The target was a carrier domain-containing protein from Gammaproteobacteria.

Target sequence: MVTSIEQTLLDMLRKHINDGRMLAVDTDFVSGLGLESIQVMEFIMEVEEQFDIAIDLDTLSNVRSVDGLAAVVAKATGGVS

Starting antibody Fv, numbered sequentially along each chain: VH: QVQLQQPGAELVKPGASVKLSCKASGYTFTDADMHWVKQRPGRGLEWIGRIDPSDGETAYNEKFKSKATLTVDKPSSTAYMALSSLTSADSAVYYCARVDHRPSVGFDYWGQGTTLTVSS VL: QAVVTQESALTTSPGETVTLTCRSSTGAVTTGRGGNWVQEKPDHLFTGLIGGTSNRVPGVPARFSGSLIGDKAALTITGGQTEDEAIYFCALRYKNRIVFGGGTKLTVL

The two are predicted to dock like this:
Amino acid sequence: MVTSIEQTLLDMLRKHINDGRMLAVDTDFVSGLGLESIQVMEFIMEVEEQFDIAIDLDTLSNVRSVDGLAAVVAKATGGVS
Amino acid sequence: QVQLQQPGAELVKPGASVKLSCKASGYTFTDADMHWVKQRPGRGLEWIGRIDPSDGETAYNEKFKSKATLTVDKPSSTAYMALSSLTSADSAVYYCARVDHRPSVGFDYWGQGTTLTVSS
Amino acid sequence: QAVVTQESALTTSPGETVTLTCRSSTGAVTTGRGGNWVQEKPDHLFTGLIGGTSNRVPGVPARFSGSLIGDKAALTITGGQTEDEAIYFCALRYKNRIVFGGGTKLTVL
């Protein structure tokens, strides 16, 4: 079941890529979607602005997909988003 | 069914400390944050802070950082708020409220509140 | 420091639609920053209604909906009922802090 944070992130990612392809919460940003590291970092910065959060670099190194990013967002917001 | 059980009332003297409890049931205690909220008569709600029972991580309203300490006891599924150096300004109703980690539905369940009276 | 502002009081009638608003002093309320709504009924009976701007708590009647309207979060009660007479608080998040609005007293006549 897709969480509300995951759905928001999917919507943001769809706009960021803007090519109409189907997106899933578990698709790896790089190996699955073909995004470059700079594109992933730009997307994560948009997420930080959207949720008014800061994600530290150690945490970012483990983020590979929307579901992983959603867990980071949920923790940073205390689930109040 | 989710329930948050709080004692109805506490009477304490100025300068003392008190530890308010919030016993959770009906869900996995570590799946949600516990928030604490103060309400004085005729006033709105003041957010005190929150604790994540899974790892003990806390966040506090700066106004309450030197007043309140949040803890949990996982085996009893109980959250605690200790209030120190009590004054008449601390007389209020104090609520615990949960925020589930997964569904973003906000403060979905609340305790009935503990009425704290600080009186000599 | 951030201030969250709500109407102090609103009056409606059974069957009418009423919208309560929640404004942030720091700028527009956007998805990801709040729009959480709570109902207080007599004797300190608090229940959650909406989180994440528009996500209804399971069991909350469908007449309650949350949205963004302009720069504000909004709670709409479509076809209000007499039991909806209550005080409604919104909450917004700023980083790791939560700020509640002053509450709106809704009277249903």
């Amino acid at each position: 079941m897709v969480t509300s944070i995951e759905q928001t992130l999917l919507d943001m990612l769809r706009k960021h890529i803007n090519d109409g392809r189907m997106l899933a919460v578990d698709t790896d940003f790089v190996s699955g979607l073909g995004l470059e590291s700079i594109q992933v970092m730009e997307f994560i910065m948009e997420v930080e602005e959207q949720f008014d959060i800061a994600i530290d670099l150690d945490t970012l190194s483990n983020v590979r997909s929307v579901d992983g990013l959603a867990a980071v967002v949920a923790k940073a917001t205390g689930g109040v988003s | 069914q989710v329930q948050l059980q709080q004692p109805g009332a506490e009477l304490v003297k100025p300068g003392a400390s008190v530890k308010l409890s919030c016993k959770a049931s009906g869900y996995t205690f570590t799946d949600a944050d516990m928030h604490w909220v103060k309400q004085r008569p005729g006033r709105g709600l003041e957010w005190i802070g929150r604790i994540d029972p899974s790892d003990g991580e806390t966040a506090y309203n700066e106004k309450f950082k030197s007043k309140a300490t949040l803890t949990v006891d996982k085996p009893s599924s109980t959250a605690y708020m200790a209030l120190s150096s009590l004054t008449s300004a601390d007389s209020a109703v104090y609520y615990c409220a949960r925020v589930d980690h997964r569904p973003s539905v906000g403060f979905d369940y609340w305790g009935q509140g503990t009425t704290l009276t600080v009186s000599s | 420091q951030a201030v969250v502002t709500q109407e102090s009081a609103l009056t409606t009638s059974p069957g009418e639609t009423v919208t309560l608003t929640c404004r942030s002093s720091t700028g527009a309320v956007t998805t990801g920053r709040g729009g959480n709504w709570v109902q207080e009924k007599p004797d300190h009976l608090f229940t959650g209604l909406i989180g994440g701007t528009s996500n209804r708590v399971p069991g909350v009647p469908a007449r309650f909906s949350g949205s963004l309207i302009g720069d504000k979060a909004a709670l709409t009660i479509t076809g209000g009922q007499t039991e909806d007479e209550a005080i409604y608080f919104c909450a917004l998040r700023y980083k790791n802090r939560i700020v509640f609005g002053g509450g709106t007293k809704l009277t249903v006549l």

All structures and binding effects described here were computed, and none was measured.

## Variant 1: heavy F107L

With heavy F107L, in CDR-H3, predicted binding was greatly reduced. The phenylalanine had only grazed target V80, and with leucine the complex could not be modelled reliably. So faint a contact did not explain so large a loss. The starting sequence remained the working design.

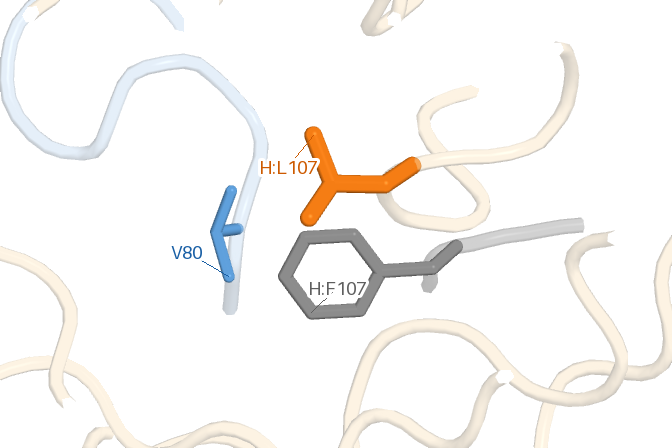
Heavy F107L beside target V80, with the old side chain in gray, the new one in orange and target residues in blue. Throughout, dashed lines are the polar contacts of just the one model drawn; the description keeps to bonds found in a majority of the models.

## Variant 2: light R93I

Light R93I, in CDR-L3, was predicted to be strongly deleterious. The arginine had hydrogen-bonded to the backbone of target F51 and V80 while lying against T77 and V80. The isoleucine variant had no dependable binding orientation. A short, branched hydrocarbon cannot donate hydrogen bonds, so the mutation probably removed a link to the target's main chain. R93 was retained.

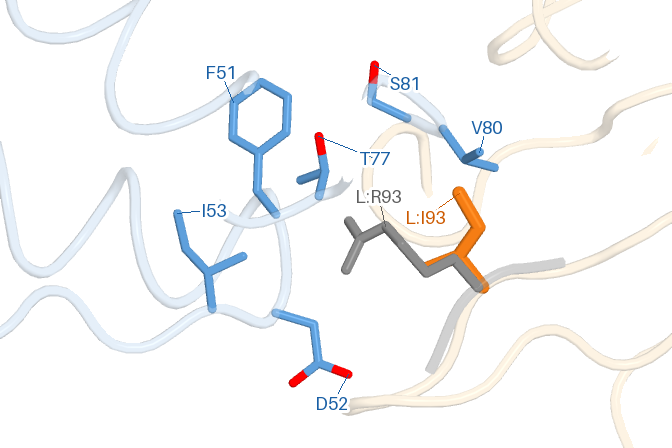
Light R93I, overlaid on the earlier design's pose, with target F51, T77 and V80 among the residues drawn.

## Variant 3: light G52S

Predicted affinity increased with light G52S, in CDR-L2. Glycine and serine alike only brushed target S81, and the contact changes lay elsewhere. Heavy E57 gained packing against target K75, and light T31 bonded to target Q50 through its side chain instead of its backbone. Light G32 and R33 lost hydrogen bonds to target S81 and E49, respectively. This mixed exchange offered no clear reason for the gain. The variant became the working design.

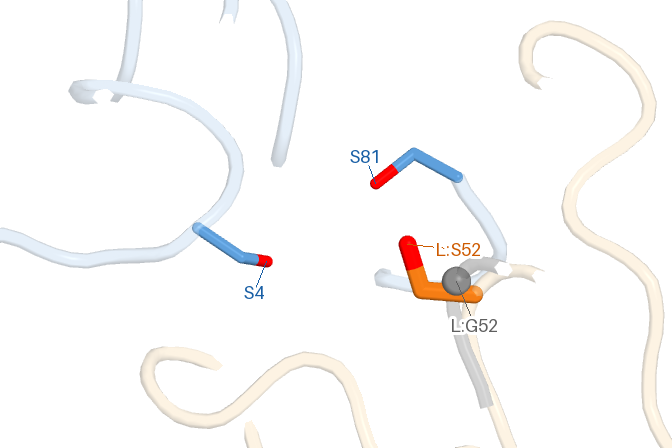
Light G52S with target S4 and S81.

## Variant 4: heavy D55Y

Heavy D55Y, in CDR-H2, ranked worse than the working design. The aspartate had formed a salt bridge with target K75, as had its neighbors heavy D52 and E57. Tyrosine made no lasting contact with the target. Heavy E57 also lost its packing against K75, and heavy S104 its hydrogen bond to target S4. The lysine appeared to prefer a compact carboxylate here to a bulky, neutral ring, and D55 stayed.

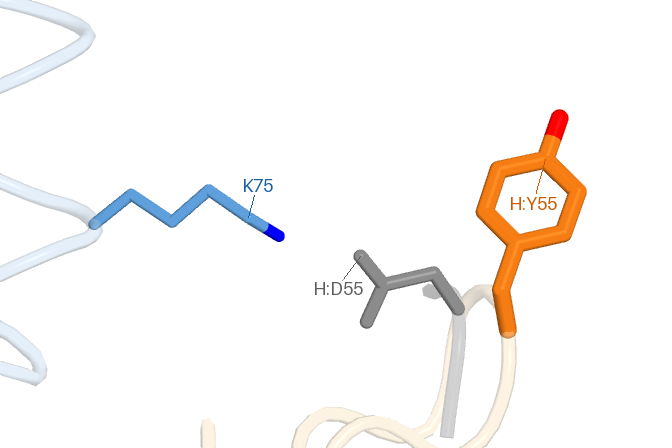
Heavy D55Y with target K75.

## Variant 5: heavy F107L

Tested again, now alongside light S52, heavy F107L reduced predicted binding. In this background the phenylalanine rested against target V80, whereas the smaller leucine made no consistent contact. Heavy S104 also switched its hydrogen bond from target S4 to the backbone of G79. Lost nonpolar packing may have mattered in this setting, and the mutation was not kept.

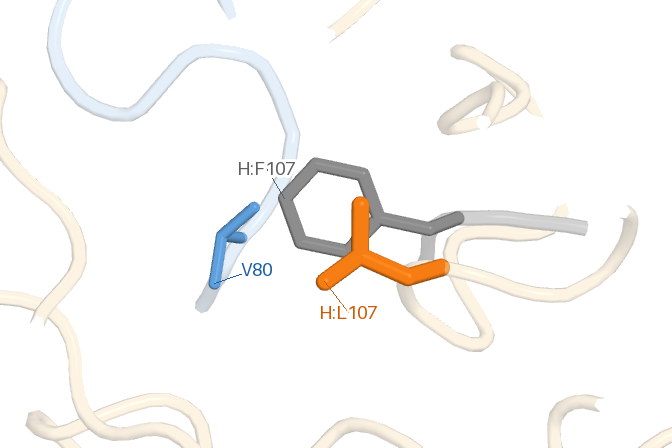
Heavy F107L with target V80.

## Variant 6: light K95V

Predicted affinity decreased sharply with light K95V, in CDR-L3. The lysine had engaged target D52 through a salt bridge, packing and a hydrogen bond from its own backbone. With valine, no reliable complex emerged. Valine retains the backbone groups but has neither the charge nor the reach of lysine, which suggested that the side chain's pairing with the aspartate was important. The working design kept K95.

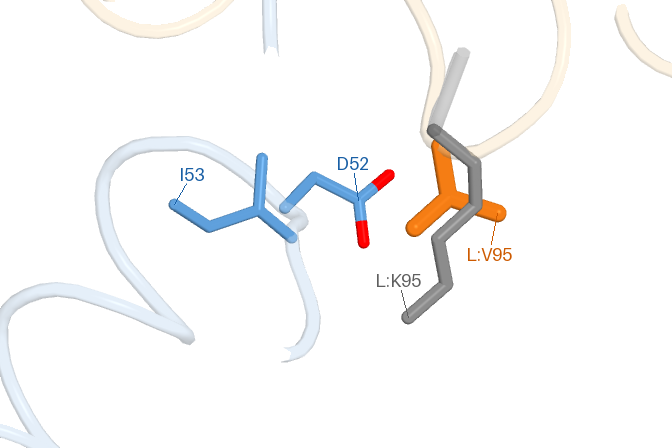
Light K95V with target D52 and I53.

## Variant 7: light R93K

Light R93K ranked far worse. In the working design, the arginine hydrogen-bonded to the backbone of target F51, D52 and V80 and packed against T77 and V80. Lysine preserved the charge, yet the variant could not be placed on the target with confidence. Charge alone therefore seemed insufficient. Arginine's flat guanidinium group can donate to carbonyls spread over a wider area than lysine's amine can cover. The mutation was discarded.

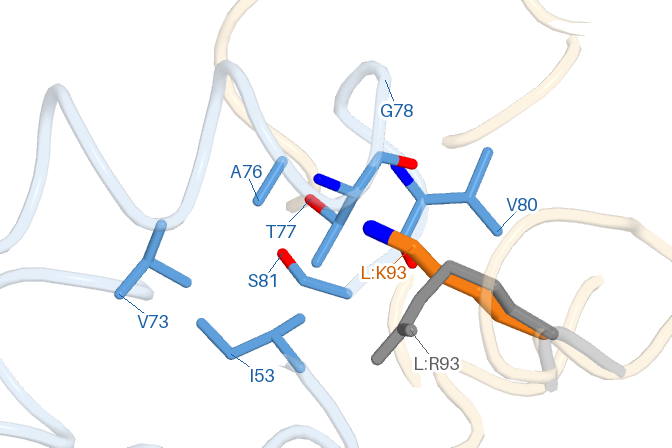
Light R93K, overlaid on the earlier design's pose, near target I53, T77, V80 and S81.

## Variant 8: heavy D33F

With heavy D33F, in CDR-H1, predicted binding was greatly improved. The aspartate had packed only against target G78. Phenylalanine spread across A74, K75, G78 and G79, where a target helix gives way to the C-terminal tail. Heavy H35 gained a hydrogen bond to the backbone of G78, and heavy R50 bonded to the backbone of K75 and A76.

Glycine and alanine leave a shallow surface that a flat ring can cover closely. The gain plausibly came from this fit, and from removing a carboxylate that is costly to bury without a partner. The mutation joined light G52S in the working design.

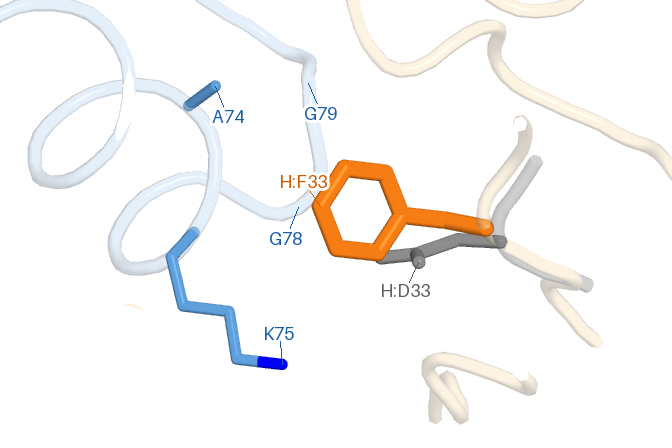
Heavy D33F with target A74, K75, G78 and G79.

## Variant 9: heavy F107L

In the background containing heavy F33, heavy F107L was predicted to be about neutral. Leucine again gave up the packing against target V80. Heavy R102 gained a hydrogen bond to the backbone of target M1, while heavy S104 and light R93 lost theirs to target S4 and D52, respectively. The cost of this mutation thus depended on its surroundings, perhaps because F33 now helped hold the same tail. F107 remained.

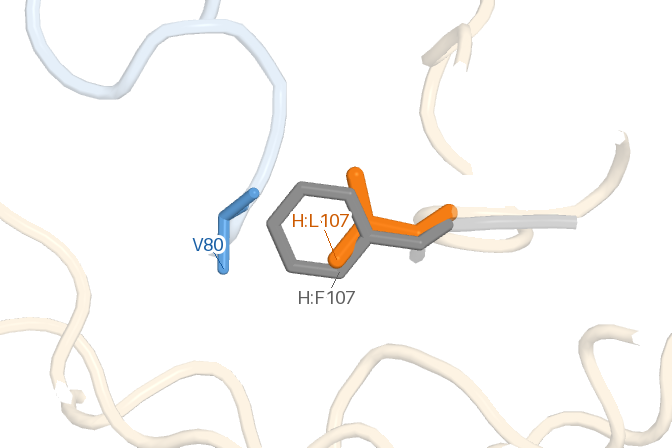
Heavy F107L with target V80.

## Variant 10: heavy R50N

Predicted binding was essentially unchanged by heavy R50N, in CDR-H2. Arginine had bonded to the backbone of target K75 and A76 and packed against G78, while the shorter asparagine scarcely reached G78. Elsewhere, heavy R102 gained a hydrogen bond to target M1, and light K95 gained a main-chain bond with target D52 as light R93 lost its bond there. The R50 contacts seemed dispensable or readily offset, and so were unlikely to be the main benefit of D33F. The variant was not adopted.

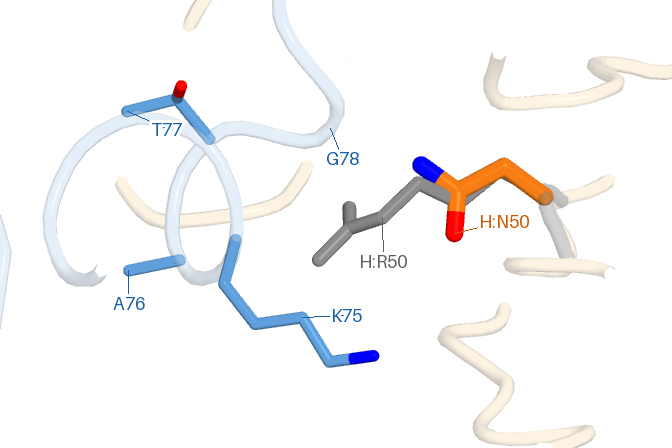
Heavy R50N with target K75, A76, T77 and G78.

## Variant 11: heavy R102S

Heavy R102S, in CDR-H3, ranked about level with the working design. The arginine had lain against target T3, just before the first helix, and serine made only glancing contact. The hydrogen bond from heavy S104 to target S4 also disappeared. Neither contact appeared to contribute much in this background, and R102 was left in place.

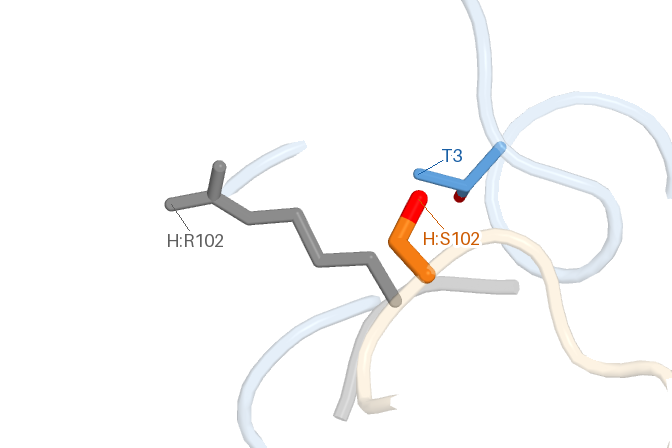
Heavy R102S with target T3.

## Variant 12: heavy S104D

Heavy S104D, also in CDR-H3, left predicted affinity about the same. Serine had hydrogen-bonded to target S4. Aspartate instead packed against S4 and I5 and bonded to S81, while heavy R102 gained a salt bridge with target E6. The cost of stripping water from a carboxylate may have cancelled the value of the new contacts. The working design kept serine.

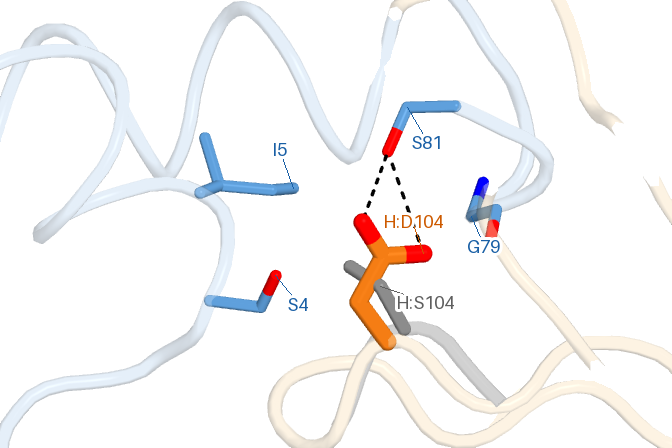
Heavy S104D with target S4, I5, G79 and S81.

## Variant 13: light N55W

Light N55W, in CDR-L2, was predicted to be beneficial. Asparagine had hardly met target S4, whereas tryptophan lay across T3, S4 and Q7 at the start of the first helix. Around it, heavy P103 packed against target T3, heavy R102 paired with E6, and light S52 hydrogen-bonded to S4. Hydrogen bonds were lost from heavy S104, light T31 and light R93 to target S4, Q50 and D52, respectively.

The broad indole ring probably helped by covering surface that asparagine could not reach, since even polar residues offer carbon atoms for packing. The mutation was carried into the working design.

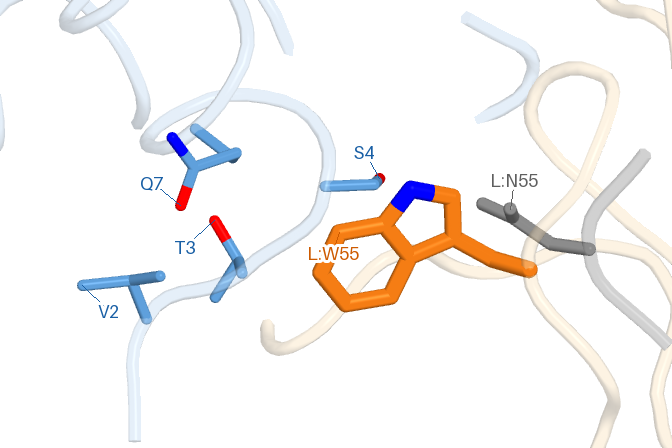
Light N55W with target V2, T3, S4 and Q7.

## Variant 14: light T31N

Predicted binding was effectively unchanged with light T31N, in CDR-L1. Both residues hydrogen-bonded to target Q50 through their own backbone, and no other contacts changed. An interaction made by the main chain would be expected to survive an exchange of small polar side chains. T31 was retained.

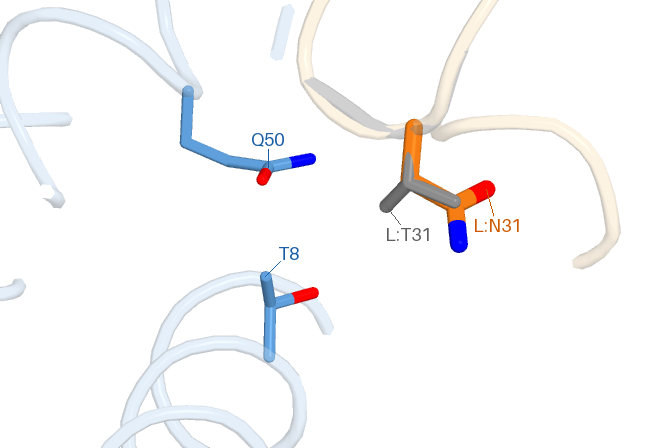
Light T31N with target T8 and Q50.

## Variant 15: light R93Q

With light R93Q, predicted affinity decreased steeply. Glutamine kept the hydrogen bond to the backbone of target F51 and packed against T77, V80 and S81, but lost arginine's bond to the V80 backbone. Light R33 gained a salt bridge with target D52 while losing its bonds to the backbone of E49 and Q50. Light T31 switched to a side-chain bond with target Q50, and light S52 bonded to the S81 backbone.

Taken with the isoleucine and lysine variants, this suggested that the site needed arginine's combination of length, charge and broad hydrogen bonding. The mutation was rejected.

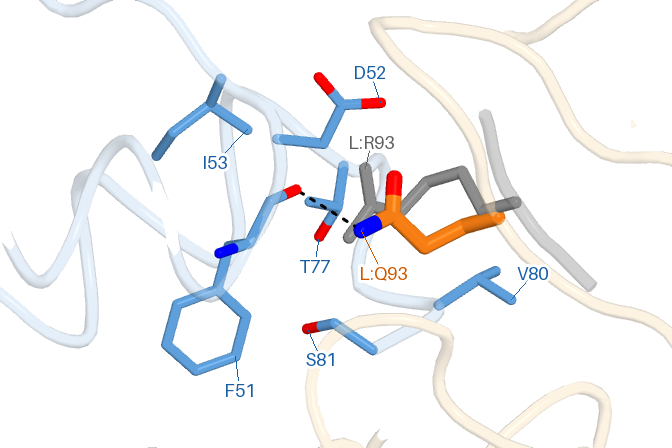
Light R93Q with target F51, D52, T77, V80 and S81.

## The resulting design

The best design carried heavy D33F, light G52S and light N55W. It ranked far better than the start in predicted binding, and its interface was modelled with confidence.

Final sequence: VH: QVQLQQPGAELVKPGASVKLSCKASGYTFTDAFMHWVKQRPGRGLEWIGRIDPSDGETAYNEKFKSKATLTVDKPSSTAYMALSSLTSADSAVYYCARVDHRPSVGFDYWGQGTTLTVSS VL: QAVVTQESALTTSPGETVTLTCRSSTGAVTTGRGGNWVQEKPDHLFTGLIGSTSWRVPGVPARFSGSLIGDKAALTITGGQTEDEAIYFCALRYKNRIVFGGGTKLTVL

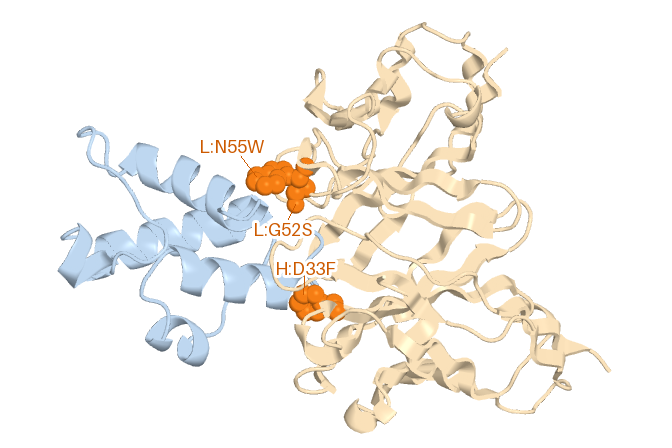
The whole final complex, with the target in pale blue, the binder in pale orange and the side chains that differ from the start as orange spheres.

## What the predictions favored

The predictions favored a binder that held the target's C-terminal tail and the loop around target D52. Arginine at light 93 bridged the backbones of target F51 and V80, and lysine at light 95 paired with D52. On the heavy chain, D52, D55 and E57 gave target K75 acidic partners, although only D55 was tested.

The gains with the clearest explanation came from aromatic rings: phenylalanine at heavy 33 over target A74, K75, G78 and G79, and tryptophan at light 55 over target T3, S4 and Q7. Serine was preferred to glycine at light 52, for less evident reasons. Heavy 50, 102 and 104 and light 31 each tolerated the substitution tried, without benefit.

The predictions argued against replacing light R93, even with lysine, and against trading the charge at light 95 or heavy 55 for valine or tyrosine, respectively. Phenylalanine remained the safer choice at heavy 107, beside target V80, since leucine was at best neutral. Added bulk was favored where it covered target surface, and disfavored where it displaced a salt bridge.